# Side-chain preferences of a minibinder against an HK97 gp10 family phage protein

The target, an HK97 gp10 family phage protein from Mycobacteriaceae, has the sequence: MPSAHLIRDIETHRVPEKVLLSPRLGAHLLAEAQEVVQLYQARVAKRTGRLAASASAHVQIGGHKHDRLIGKVVVGTGVDYAALHEFGAPSNPARQAAKDLAEAVAAWKGSR

The starting design, a 72-residue minibinder, has the sequence: EHKSFEEVTAEDLEEFMEELIRRLEERGEKPKAFAAVIEPDGVMLIVESESGRSFRIRIDENGVEMEEEEEQ

Folding the sequences together gives this model.
Amino acid sequence: MPSAHLIRDIETHRVPEKVLLSPRLGAHLLAEAQEVVQLYQARVAKRTGRLAASASAHVQIGGHKHDRLIGKVVVGTGVDYAALHEFGAPSNPARQAAKDLAEAVAAWKGSR
Amino acid sequence: EHKSFEEVTAEDLEEFMEELIRRLEERGEKPKAFAAVIEPDGVMLIVESESGRSFRIRIDENGVEMEEEEEQ
């Protein structure tokens, strides 16, 4: 982790671990992840209910060193067609990517 | 890698996800699930294969970095 770590190590070194694991930060990250789930579900629910139902938001410990809280949005567990729906089939133009999670993340980013 | 998180567009995010899938398919893997990780300083996009291998793209204020990880 040499080149990118220089800036990150400096900033990580100065941020107390207590802040990175605080319940307040956890609540904030969960709310952000839930917003992404809602944006995803609004896009995909018009076409497939199983895929929309597979989306969930969680807070867990993560990061490169497992030293900070993260908000995680997971989609597609137990839904066979999830990847085909999201990414399409490059060899078949009729199966274009829906890009619902990518667009949900982009919409979330733009609203901040 | 040329753009910070603030400069990344929706089209960039779509391209990043397509690259993750492309790499996974080059390995002969089948995607099982995909995720977005919200961090205090950025986001990370993940595709997980049926074999448990994951491919990740991290996007933060320093740029874009791609990673591959095997976890069970």

At the site, the binder's first strand pairs with a target strand, with backbone hydrogen bonds joining binder F34, A36 and I38 to target V75, V73 and G71. The binder's first helix lies against target F87 and the helix bearing K99, V105 and A106, while its N-terminal loop holds target K109. All structures and binding outcomes described here are computed, and none is measured. Each round mutates the current lead, the best design so far.

## Round 1: V8K, A36W, R58E

The binder is altered by V8K, A36W and R58E, and its predicted grip is greatly loosened. Originally, V8 hydrogen-bonds through the backbone to target K109, A36 touches target L101, and R58 rests on target H64. The mutant cannot be placed reliably. Tryptophan may overcrowd the paired strands, although no mutation is isolated.

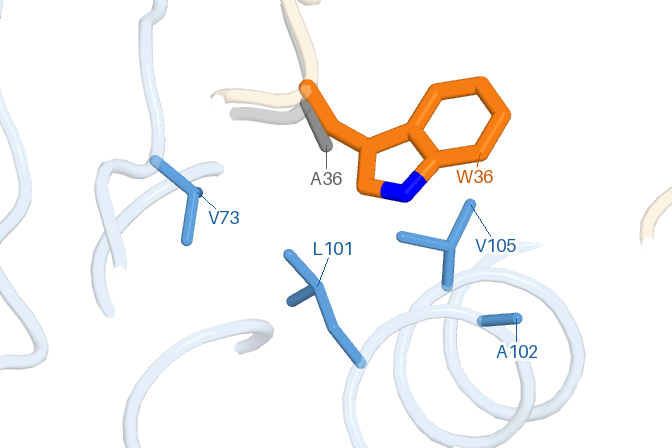
A36W, with the old side chain gray, the new one orange, and target V73, L101, A102 and V105 blue. These views use one predicted model apiece and draw its polar contacts as dashes; the discussion ignores those that don't recur across predictions.

## Round 2: E14D, E39D, E50L

With E14D, E39D and E50L, the binder is predicted to underperform the current lead. Two acids are shortened: E14, which forms a salt bridge with target K99, and E39, which lies against target I70. E50 has no stable partner. Without a dependable model of the complex, the cause remains open.

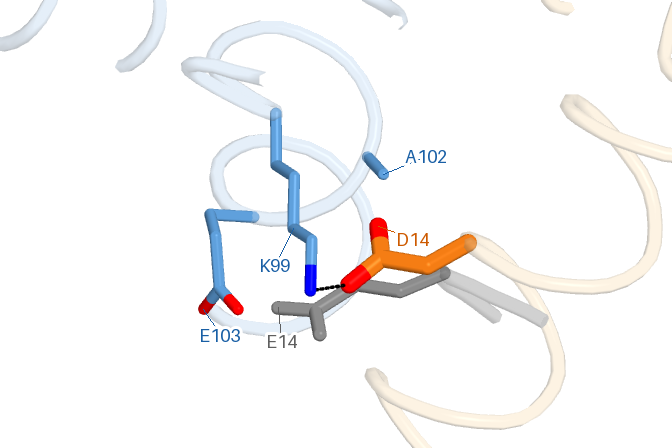
E14D beside target K99, A102 and E103.

## Round 3: E14V, E15A, E61K

When E14V, E15A and E61K are applied, binding should persist essentially unchanged. V14 still touches target K99, giving up the salt bridge but also escaping the like charge of target E103, so the effects may cancel. Binder positions 15 and 61 make no lasting contact.

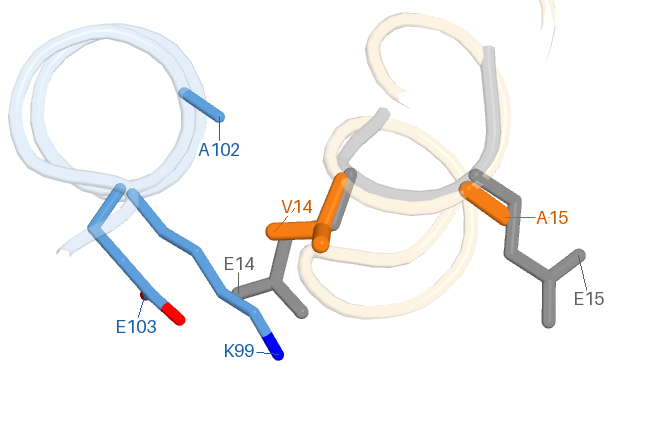
E14V and E15A with target K99, A102 and E103.

## Round 4: E14V, R22E, A35E

Carrying E14V, R22E and A35E, the design is expected to bind much like the current lead. E35 gains a salt bridge to target K72, but the bridge to target K99 disappears, as does binder R58's contact with target H64. These changes plausibly offset one another.

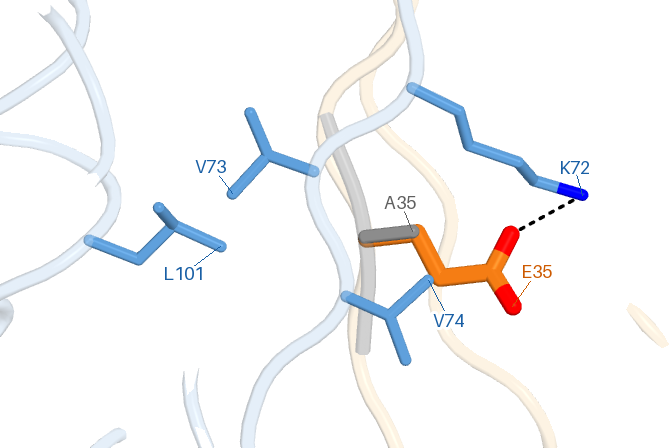
A35E near target K72, V73 and V74.

## Round 5: V8M, N62T

The mutations V8M and N62T loosen the predicted grip. V8 bonds to target K109 through the backbone, which methionine could also do, and N62 has no regular target contact. No reliable binding arrangement emerges, and the contacts do not explain the loss.

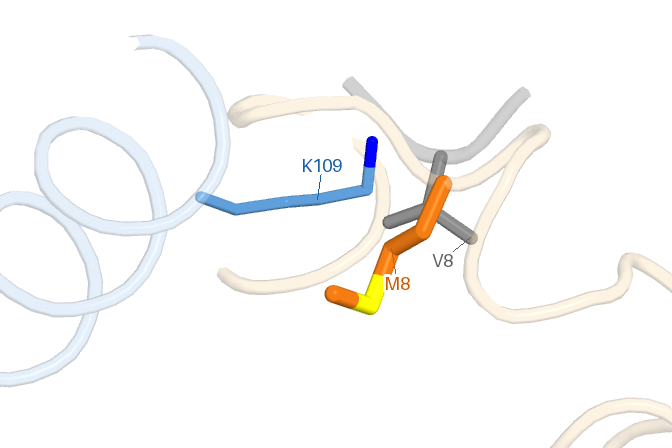
V8M beside target K109.

## Round 6: A36Y, V37Y, E61Y

Assessed with A36Y, V37Y and E61Y, the modelled binder underperforms the current lead. A36 faces target L101, whereas V37 meets target I70 and K72. Two aromatic rings may obstruct strand pairing here, but the mutant's placement is too uncertain to confirm this.

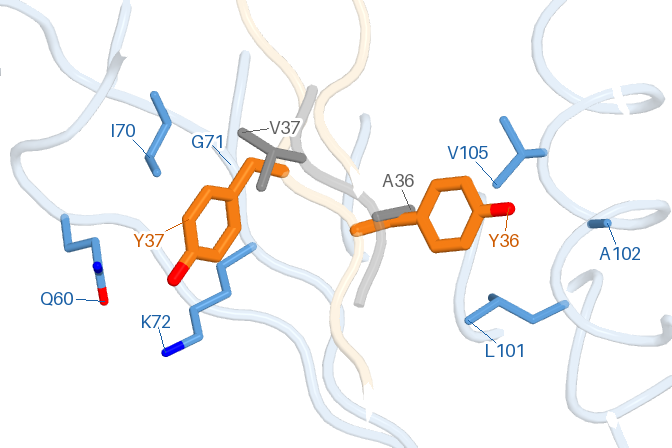
A36Y and V37Y among target I70, K72, L101 and V105.

## Round 7: L13F, E18D, R22D

When L13F, E18D and R22D are applied, binding should strengthen. F13 keeps leucine's contacts with target V105 and A106 and also reaches K109. D18 preserves the salt bridge to target K99, D22 remains unengaged, and binder V47 gains contact with target F87. The ring's broader coverage is a plausible contributor, though not isolated. All three mutations are carried forward.

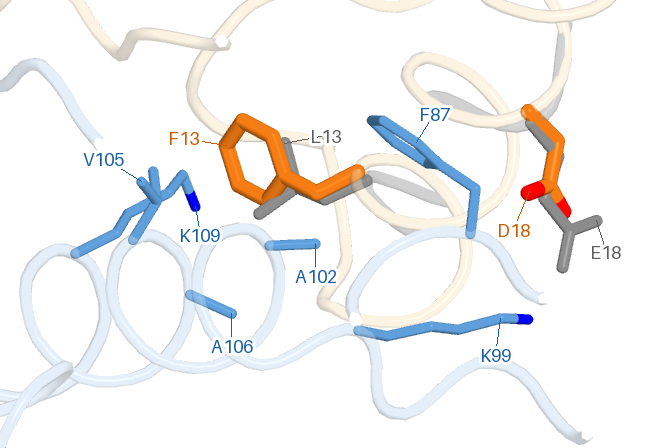
L13F and E18D with target K99, V105, A106 and K109.

## Round 8: F5Y, I21L

Carrying F5Y and I21L, the design is predicted to bind more weakly than the current lead. Y5 retains target K109 but loses W108, while L21 still meets target F87. Binder E6 loses its hydrogen bond to target K109, and binder D41 its salt bridge to target R68. The added hydroxyl may unsettle the N-terminal loop.

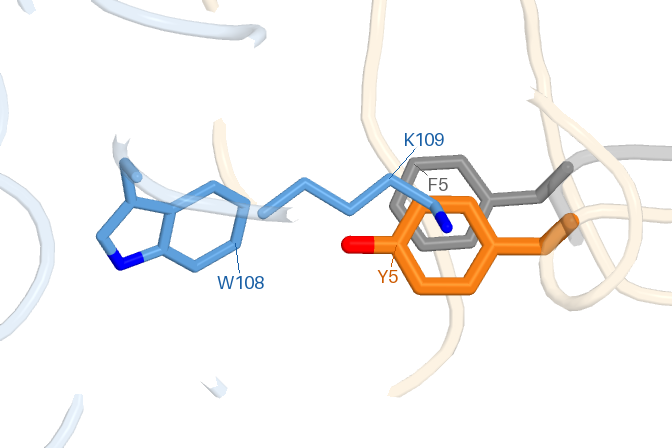
F5Y beside target W108 and K109.

## Round 9: E14V, F34L, E39D

The binder is altered by E14V, F34L and E39D, and its computed grip loosens. L34 keeps its backbone bond and still touches target E86 and F87, but no longer A82 or L101. V14 forfeits the salt bridge to target K99, while D39 gains one to target R68, apparently insufficient compensation.

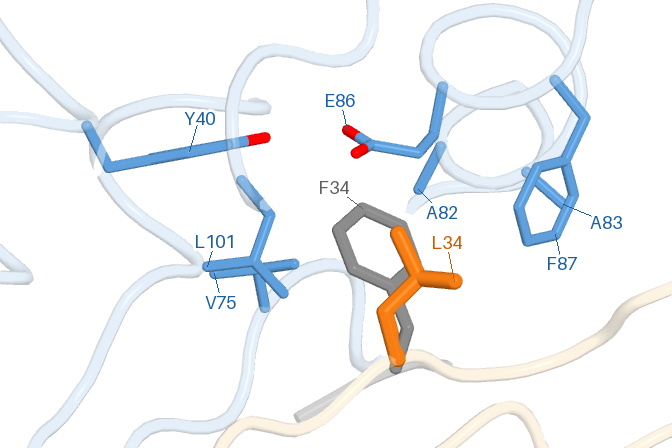
F34L among target V75, A82, E86, F87 and L101.

## Round 10: A35L, E39D, P40I

With A35L, E39D and P40I, the binder is predicted to perform like the current lead. L35 adds contact with target K72, D39 forms a salt bridge with target R68, and I40 reaches target E11, L20 and L25. However, binder F34 loses its backbone bond to target V75, so poorer strand pairing may cancel the extra packing.

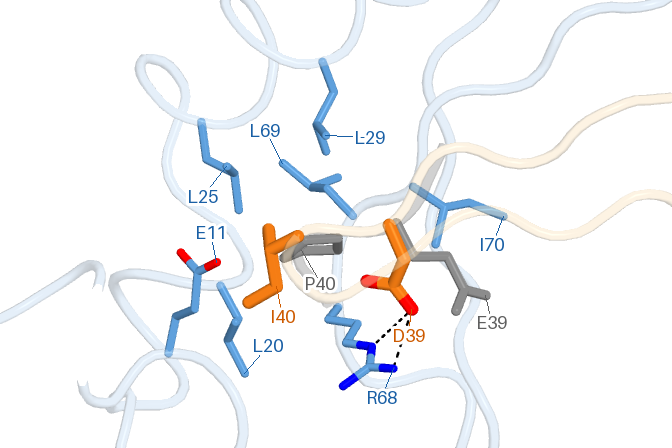
P40I and E39D with target E11, L20, L25 and R68.

## Round 11: F13K, R58H, D60A

When F13K, R58H and D60A are applied, binding should weaken sharply. Lysine puts a charge where F13 covers nonpolar target V105 and A106, and histidine replaces an arginine hydrogen-bonded to target H64. Either could be costly, but there is no trustworthy structure to inspect.

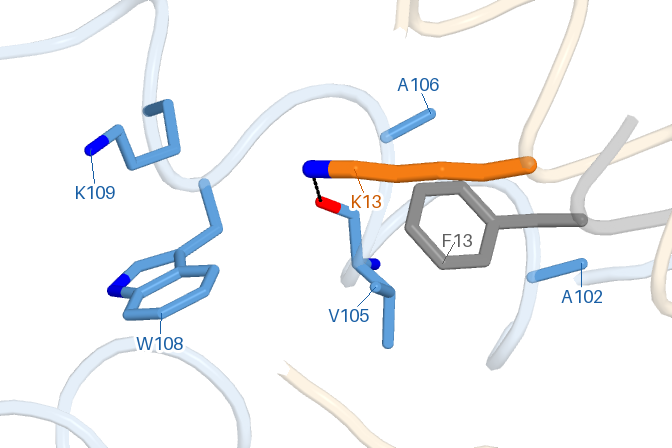
F13K near target V105, A106 and K109.

## Round 12: E14Q

Carrying E14Q, the design is expected to bind about as well as the current lead. Glutamine stays against target K99 without the salt bridge and hydrogen-bonds to target E103, formerly a like-charged neighbour. The negative charge thus appears dispensable.

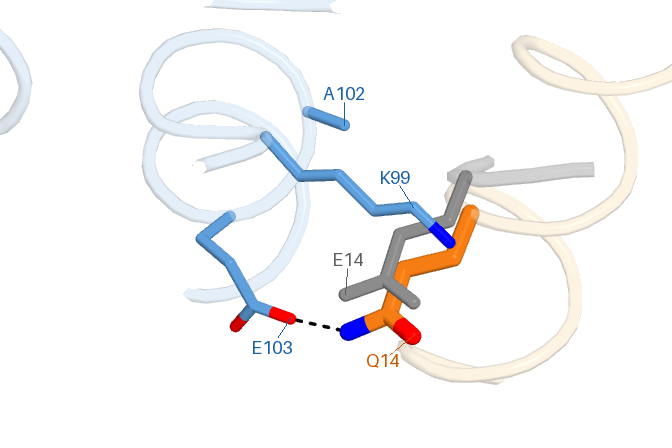
E14Q beside target K99, A102 and E103.

## Round 13: V47I

The single mutation V47I loosens the modelled grip. Both side chains reach target F87 from the binder's second strand, and binder I38 even gains contacts with target E32 and A33. The contacts leave this loss unexplained.

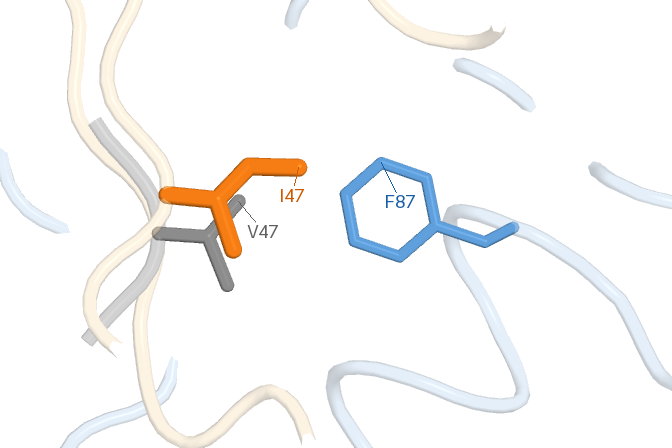
V47I beside target F87.

## Round 14: F13I

Assessed with F13I, the binder falls short of the current lead in predicted affinity. Isoleucine still touches target V105, A106 and K109, but among other rearrangements, binder A36 and V43 lose target L101 and W108, respectively. A flat ring probably seats the helix better than a β-branched side chain.

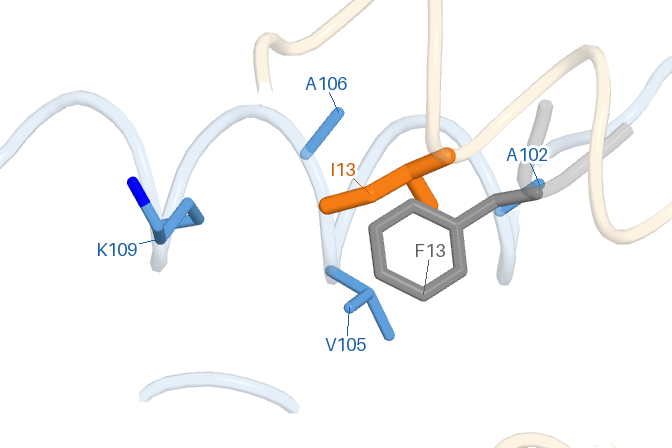
F13I near target V105, A106 and K109.

## Round 15: F34V

When F34V is applied, binding should strengthen greatly. Valine keeps the backbone bond to target V75 and contact with L101, while exchanging target A82, E86 and F87 for A98. The binder's helix changes partners too: M17 and I21 leave target F87, M17 settles on target A98 and L101, and D18 gains a backbone hydrogen bond to target R95. Removing the ring seems to let the two helices pack more closely. This design becomes the current lead.

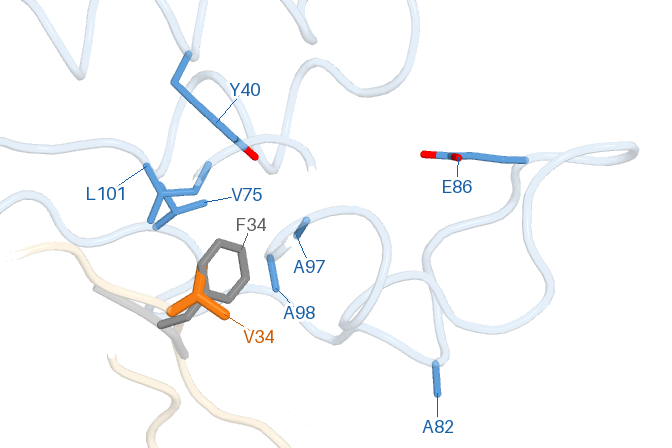
F34V among target V75, A82, E86, A98 and L101.

## Round 16: E14V, V34L, A36L

Carrying E14V, V34L and A36L, the design is predicted to bind far more weakly than the current lead. V14 adds target K99, L34 engages target E86 and F87, and L36 reaches target V36 and V105. The binder shifts, and its M17 returns from target A98 and L101 to F87. Added bulk on the strand probably undoes the closer helix packing.

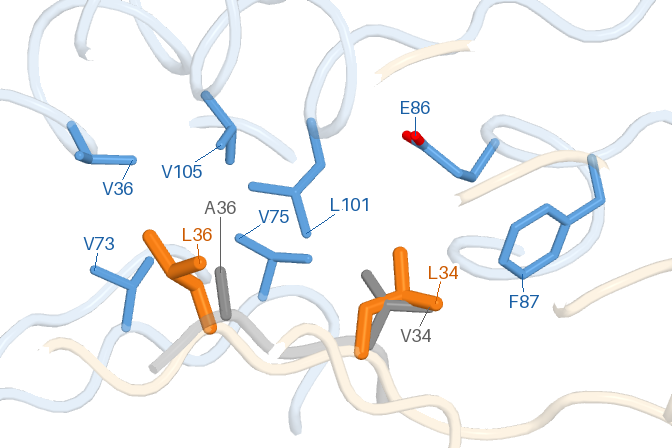
V34L and A36L with target V36, V75, F87, L101 and V105.

## Round 17: A35L

The binder is altered by A35L alone, and its predicted grip is greatly loosened. Leucine trades target V74 for K72, the binder moves, and its M17 again abandons target A98 and L101. This mutation is tolerated alongside others in round 10, so the arrangement adopted with binder V34 may be less accommodating.

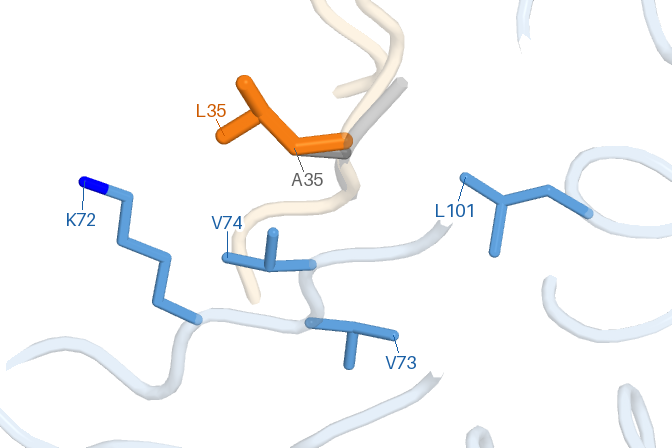
A35L near target K72, V73 and V74.

## Round 18: F5L, E14V

With F5L and E14V, the binder is predicted to outperform the current lead. L5 preserves packing and backbone bonding with target K109, although binder E6 loses its bond there. By now, E14 lies near target E103 without a compensating salt bridge to K99; valine removes the repulsion and touches both. This may explain the gain, but F5L could also contribute. Both mutations are kept.

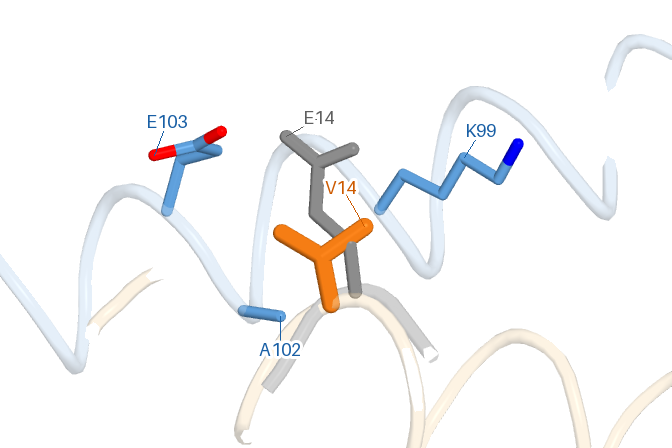
E14V beside target K99, A102 and E103.

## What the target wants from a binder

The best design overall combines F5L, L13F, E14V, E18D, R22D and F34V. Its interface is modelled with confidence, and it is predicted to bind far better than the start.

Its sequence is: EHKSLEEVTAEDFVEFMDELIDRLEERGEKPKAVAAVIEPDGVMLIVESESGRSFRIRIDENGVEMEEEEEQ

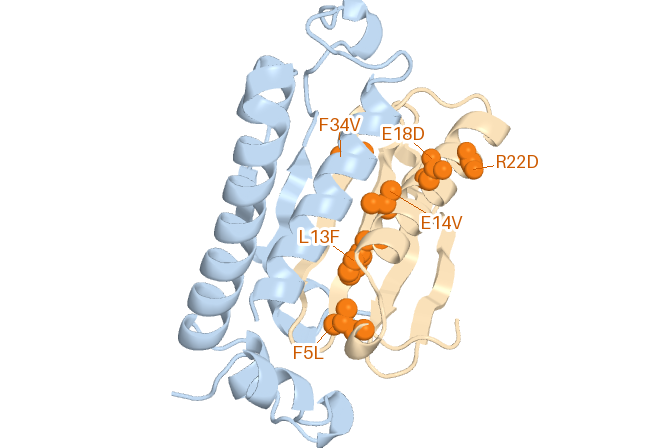
The final complex, with the target pale blue, the binder pale orange and the mutated side chains as orange spheres.

The predictions favor a binder strand paired with target V75, V73 and G71 through positions 34, 36 and 38, with compact side chains at its beginning: valine at 34 and alanine at 35 and 36. On the binder's helix, they favor phenylalanine at 13 over target V105 and A106, an uncharged residue at 14, and M17 seated on target A98 and L101. In the final model, acidic binder residues 18, 22 and 25 all form salt bridges with target R95, and binder positions 5 and 8 hold target K109 through backbone bonds.

The predictions disfavor bulk at binder positions 34 to 36 and isoleucine at 13 or 47. Lysine at 13 and replacements of V8 also look unfavorable, though they are tested only in combination. Extra contacts are no guarantee of improvement, since a smaller side chain can suit this target better when it lets a whole helix settle.